Biochemist: Which surface of Bsr5172, a Bradyrhizobium protein, does this 77-residue minibinder cover?

Target: MKPFQRLSHGDERTVVLQLKQSDTAELFDLLKYVGEHFTECADEYLRSGEHEMRTESTNLAAIAARHWLEINHQLIFKRPSGLKLPP

Starting design: SSPEEARATERLYQARRRQRDYRESTPSPSEEELARYAAEVDAALDEFFRVSGDYSPELQEAIKEGYRLFPGFLPAA

In silico complex, binder last:
Amino acid sequence: MKPFQRLSHGDERTVVLQLKQSDTAELFDLLKYVGEHFTECADEYLRSGEHEMRTESTNLAAIAARHWLEINHQLIFKRPSGLKLPP
Amino acid sequence: SSPEEARATERLYQARRRQRDYRESTPSPSEEELARYAAEVDAALDEFFRVSGDYSPELQEAIKEGYRLFPGFLPAA
């Protein structure tokens, strides 16, 4: 199975989406699945010595984690995670 | 946001900070302590959901499951 290919992420322009809460919950379920799946893949590739595939799987899992964390942060704190939070 | 929401989000932030700090500072973490920190995060989330009233039960559960997957996350300034 081919690894997922990613596009370059140099663009700083933003997009705003309006999602129903049920749609957001579904998105969280998908991000959880992606994160768990590629974490497991990375472990398997490490054991088999497939270092390039292990690195790619680790990167895909990290992407899922970052998006979950950003979305969750904006839902609860009502602002992008790039802002300073109270200590 | 209301003063109650602000207090709830601060409680959540501090619970997650303590959870992260414990995990990063403790090479052999205690399962009892890990459960205690997770329970504090869950309690802070439940209080936030209660005072906000804006979140469906389905979304509340998805958020809580994600906090279990990514314990101790604090966004950078």

Structural biologist: A mostly helical face, where hydrophobic side chains lie among polar and charged ones. The binder meets it mainly with helix 3 and the flanking loops. All structures and binding effects here are computed, not measured.

Biochemist: Each mutant is built on, and compared with, the best design so far. What does F48L/A62Q do?

Structural biologist: Predicted affinity decreases. Originally, F48 in binder helix 2 rests on target I76, and A62 in helix 3 sits against target A25 and F28. The mutant has no reliable pose, so I cannot separate losing the ring from enlarging the alanine.

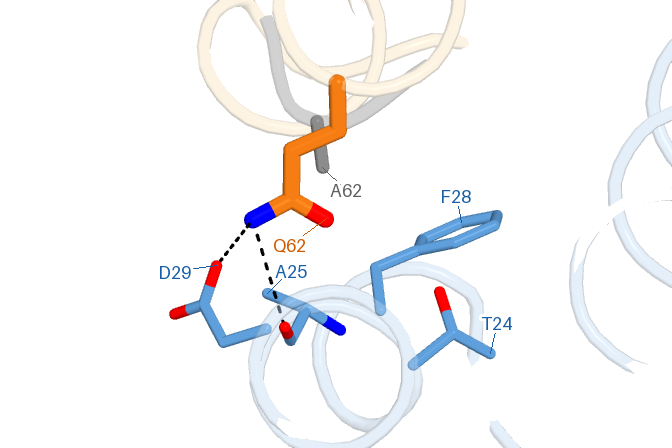
A62Q beside target A25 and F28, with the old side chain gray, the new one orange and target residues blue. Each close-up shows one of several predicted models, with close polar atoms joined by dashes; a bond that most other predictions lack is treated as absent in the text.

Biochemist: And Y55M/L59V?

Structural biologist: It comes out behind in the prediction. The binder's loop residue Y55 hydrogen-bonds to the backbone of target L75, while L59 in helix 3 touches target Q21, T24, A25 and F28. Valine may be too short to span them, but the new contacts are uncertain and either substitution could be responsible.

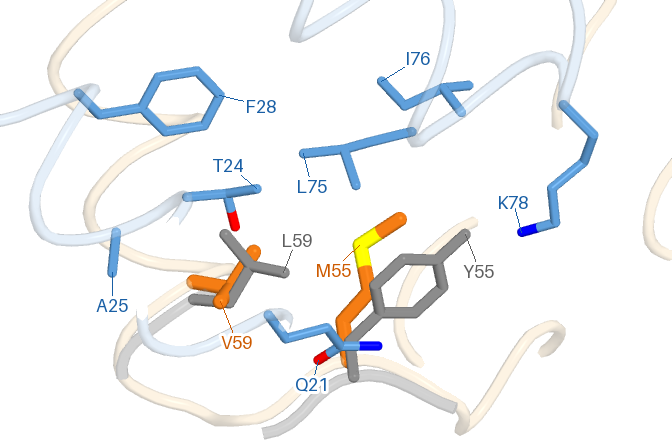
Y55M/L59V with target Q21, T24, A25, F28 and L75.

Biochemist: What about E5Q/L59F?

Structural biologist: Predicted binding is reduced, with no dependable pose. E5 in binder helix 1 has no steady target contact, so suspicion falls on the bulky ring replacing leucine.

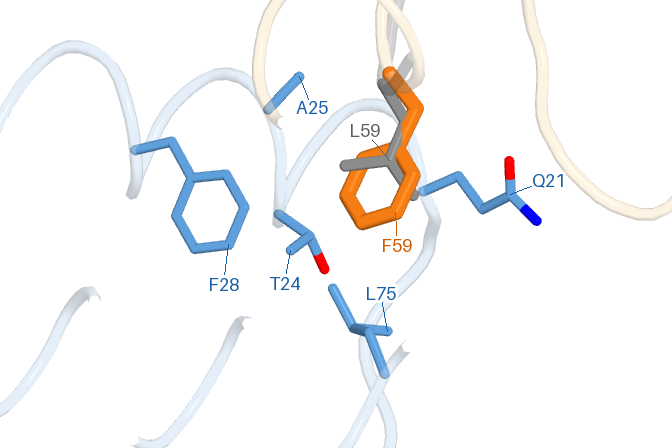
L59F laid onto the earlier pose, near target Q21, T24, A25 and F28.

Biochemist: How does Y67L fare?

Structural biologist: It is predicted to be deleterious. Y67 in binder helix 3 lies against target W68 and N72 and hydrogen-bonds to the latter. Leucine's placement is unclear, but it offers neither an aromatic face nor a hydroxyl.

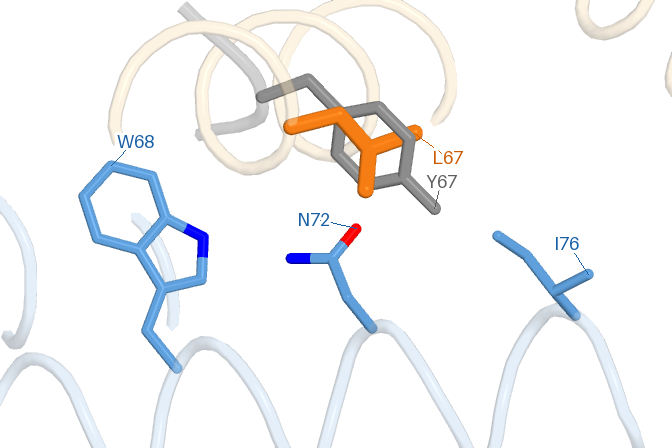
Y67L beside target W68, N72 and I76.

Biochemist: And next door, G66L?

Structural biologist: Predicted affinity decreases. The glycine only grazes target W68. There may be no room for leucine where the helices approach, though the mutant's pose is too uncertain to show a clash.

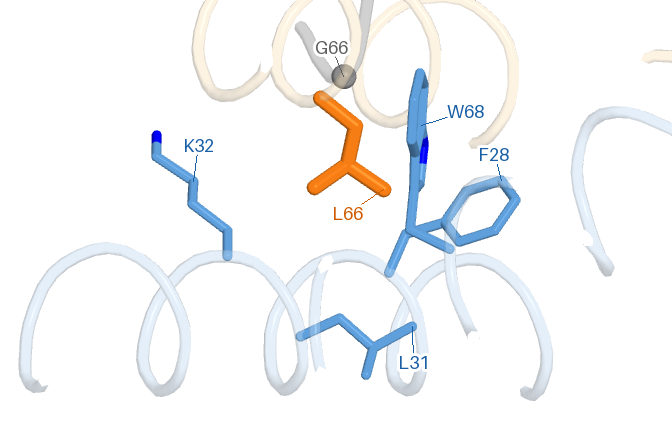
G66L with target F28, L31, K32 and W68.

Biochemist: What happens with F48Y?

Structural biologist: It comes out behind in the prediction, without a well-defined pose. Phenylalanine makes a nonpolar contact with target I76, and an added hydroxyl may be costly to bury there.

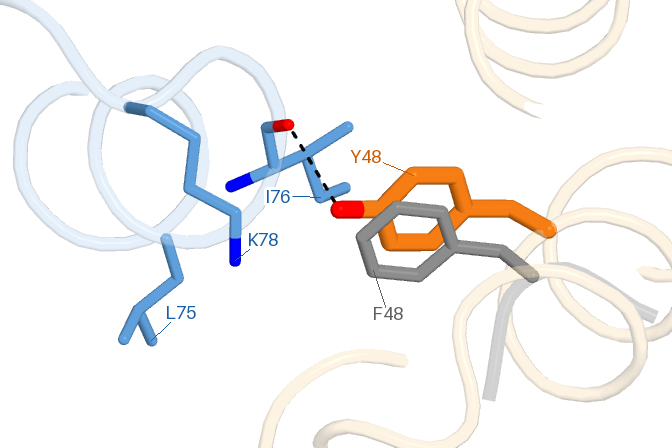
F48Y near target L75, I76 and K78.

Biochemist: And A62M/A76F?

Structural biologist: The pair is predicted to be deleterious. Binder A76, in the terminal loop, just brushes target L83, while binder A62 fits against target A25 and F28. Either larger side chain might crowd the interface, but neither can be placed reliably.

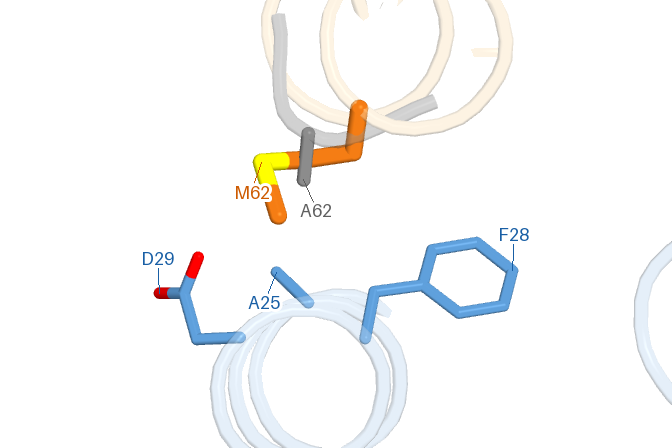
A62M beside target A25, F28 and D29.

Biochemist: What does Y55F do?

Structural biologist: Predicted affinity increases, and the substitution is carried forward. The hydrogen bond to the backbone of target L75 gives way to packing against that residue. Perhaps the bond does not repay the cost of stripping water from the hydroxyl.

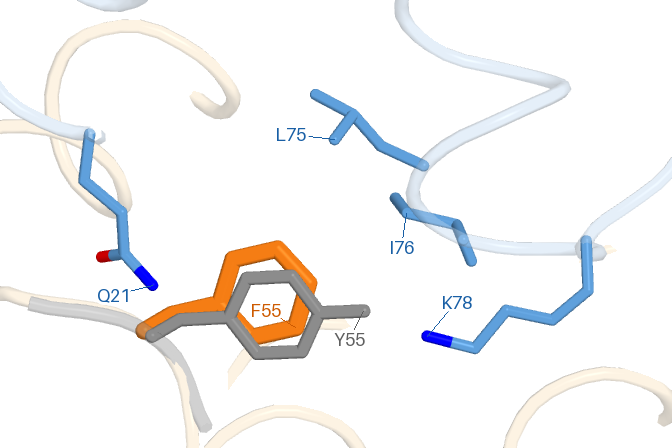
Y55F with target Q21, L75, I76 and K78.

Biochemist: On that background, Y67L/L74R?

Structural biologist: Predicted binding is greatly reduced, and the pose is unresolved. The binder again gives up the tyrosine that meets target W68 and N72. Its loop residue L74 has no steady target contact at this stage, so arginine's share is unclear.

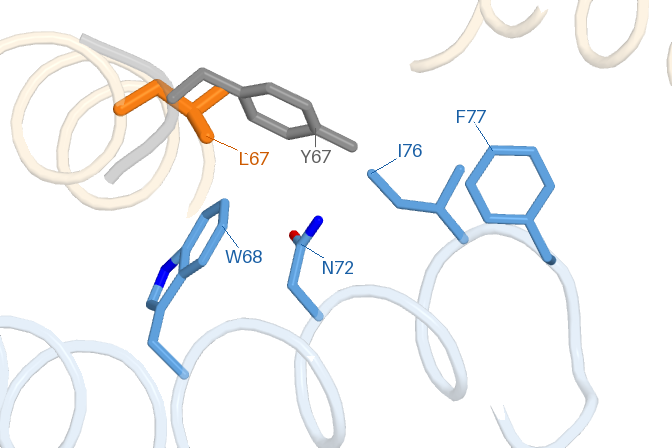
Y67L laid onto the earlier pose, beside target W68 and N72.

Biochemist: And L59F by itself?

Structural biologist: It comes out far behind in the prediction. No trustworthy pose emerges, but the ring alone is enough to hurt. I infer that the site around target T24 and A25 selects for shape as well as hydrophobicity.

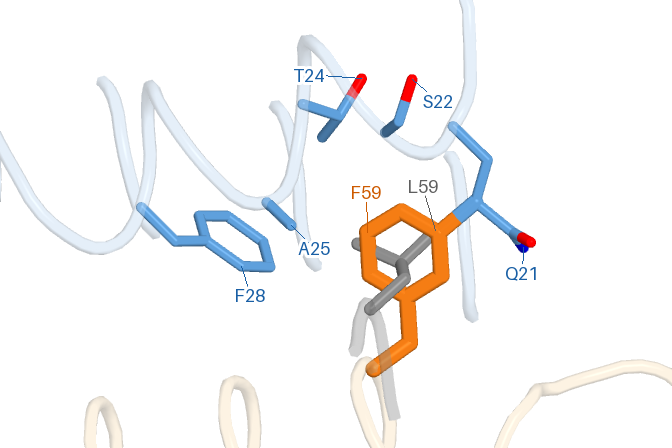
L59F near target Q21, T24, A25 and F28.

Biochemist: What about G66L/Y67L together?

Structural biologist: Predicted affinity decreases sharply, leaving no credible pose. Adding bulk near target W68 apparently does not compensate for removing the neighboring ring and its hydrogen bond to target N72.

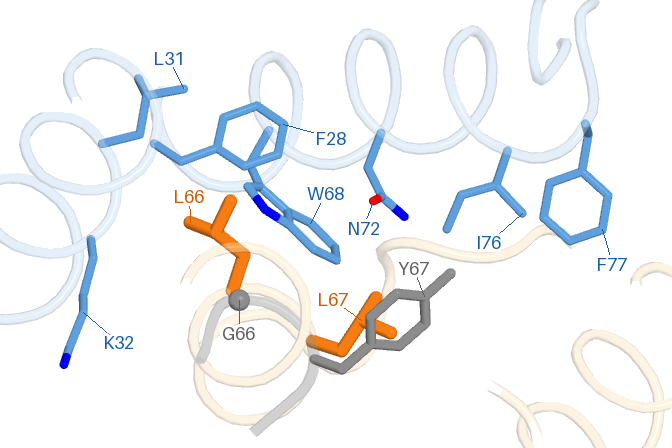
G66L/Y67L laid onto the earlier pose, with target F28, W68 and N72.

Biochemist: How about L34K/L69F?

Structural biologist: Predicted binding is greatly improved, and both substitutions stay. At the end of binder helix 3, L69 touches target K32 and E36; phenylalanine also reaches target G35. Glycine has no side chain, so it plausibly leaves a hollow for the ring. Binder E65 trades its salt bridge with target K32 for packing, and binder L59 loses target F28. Position 34, in binder helix 2, has no steady target contact before or after, making L69F the likelier contributor, although no mutant isolates it.

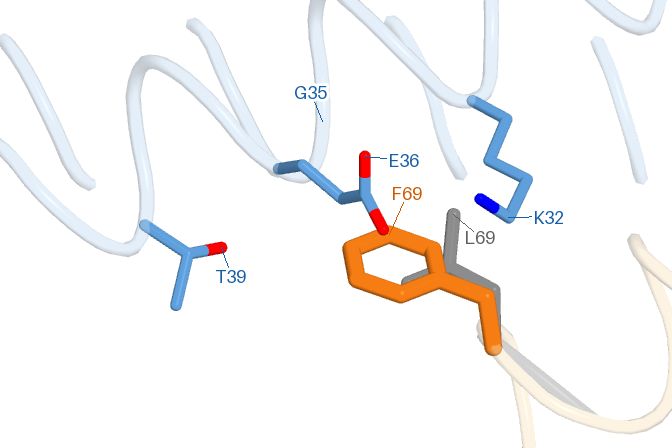
L69F beside target K32, G35, E36 and T39.

Biochemist: And A62W?

Structural biologist: It is predicted to be strongly deleterious. Tryptophan probably cannot fit where alanine meets target A25 and F28. The new pose is uncertain, but crowding would also fit the paired mutants carrying glutamine or methionine here.

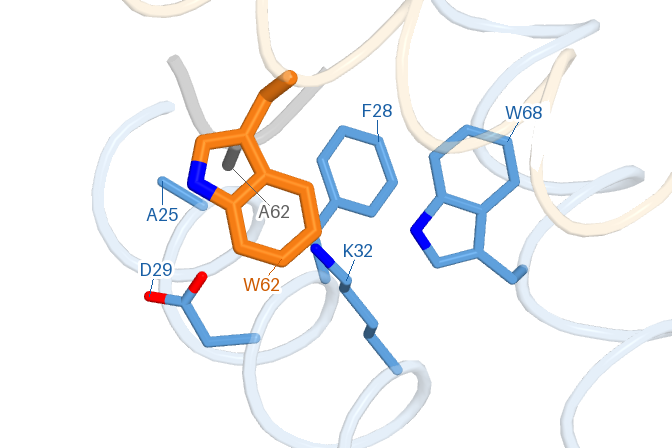
A62W with target A25, F28, D29 and K32.

Biochemist: What does R16L do?

Structural biologist: Predicted affinity decreases steeply. R16 in binder helix 1 only skims target W68, and leucine makes no lasting contact. The binder shifts: its S56 loses a hydrogen bond to target Q21, and its L59 and A62 leave target A25. New contacts form with target F28, N72 and F77, apparently without compensating. The contacts do not explain why removing arginine causes this shift.

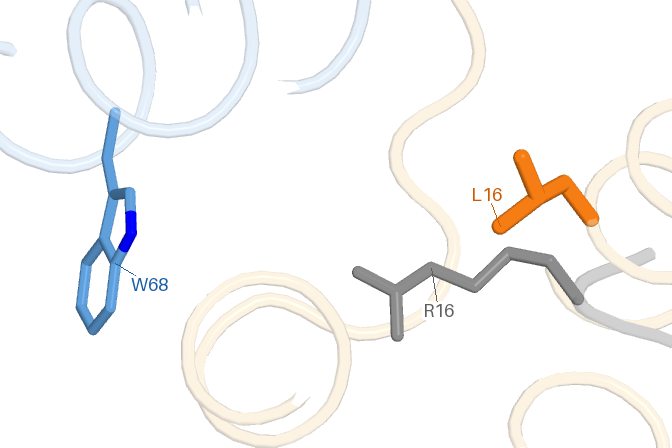
R16L near target W68.

Biochemist: And T9K/G72P?

Structural biologist: It comes out ahead in the prediction and becomes the best design so far. T9 in binder helix 1 touches target I76 and F77; lysine keeps the F77 contact and hydrogen-bonds to the I76 backbone. Binder position 72 has no steady target contact either way, though proline may stiffen its loop. The pose shifts, bringing binder L12, I63 and P75 against target F77, L75 and A62, respectively. Binder Y67 loses packing with target N72 and I76, and binder F73 with target L69. Either substitution could account for the gain.

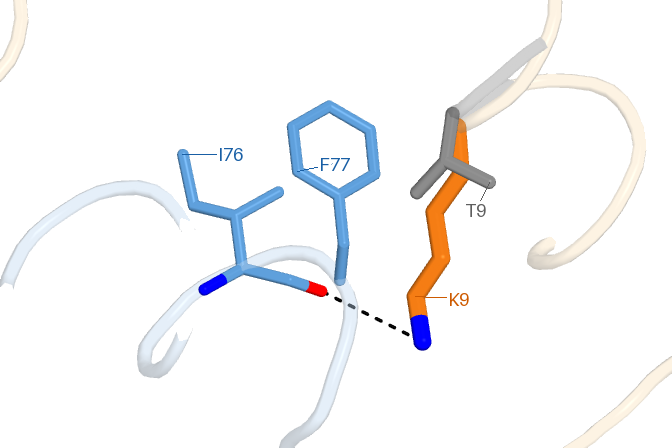
T9K beside target I76 and F77.

Biochemist: What about Y13H/L59H?

Structural biologist: Predicted binding is much reduced. In binder helix 1, H13 retains tyrosine's contact with target F77. Binder H59 gains hydrogen bonds to target T24 and the Q21 backbone, but loses leucine's contact with target L75. Nearby, binder S56 loses its hydrogen bonds to target Q21, and binder E58 leaves target A25. A polar ring at 59 may disrupt more than it adds, though Y13H could contribute.

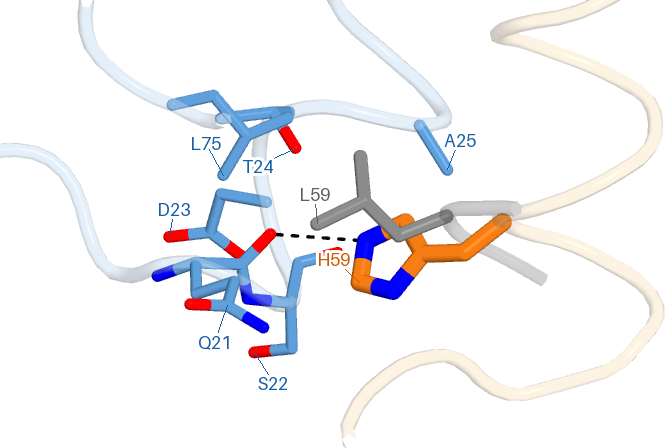
L59H with target Q21, T24, A25 and L75.

Biochemist: Which design is best overall?

Structural biologist: The one carrying T9K/L34K/Y55F/L69F/G72P, which comes out far ahead of the start in the prediction and has a confidently modelled interface.

Its sequence: SSPEEARAKERLYQARRRQRDYRESTPSPSEEEKARYAAEVDAALDEFFRVSGDFSPELQEAIKEGYRFFPPFLPAA

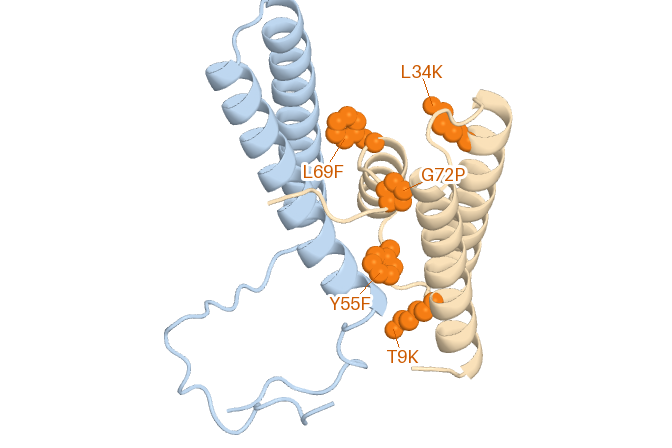
The final complex, with the target pale blue, the binder pale orange and side chains that differ from the start as orange spheres.

Biochemist: So what does this target want from a binder?

Structural biologist: The predictions favor phenylalanine at binder positions 48 and 55, against target I76 and L75, and probably at 69, over target K32, G35 and E36. They favor tyrosine at 67, with its ring on target W68 and a hydrogen bond to target N72. Helix 3 does best with leucine at 59 and small residues at 62 and 66. The favored design also keeps R16 and the hydrogen bonds from S56 to target Q21, and adds K9 together with P72.

They argue against rings at 59, bulk at 62 or 66, leucine at 16 or 67, and hydroxyls on the rings at 48 and 55. Close fit appears to matter more here than simply adding size or hydrogen bonds.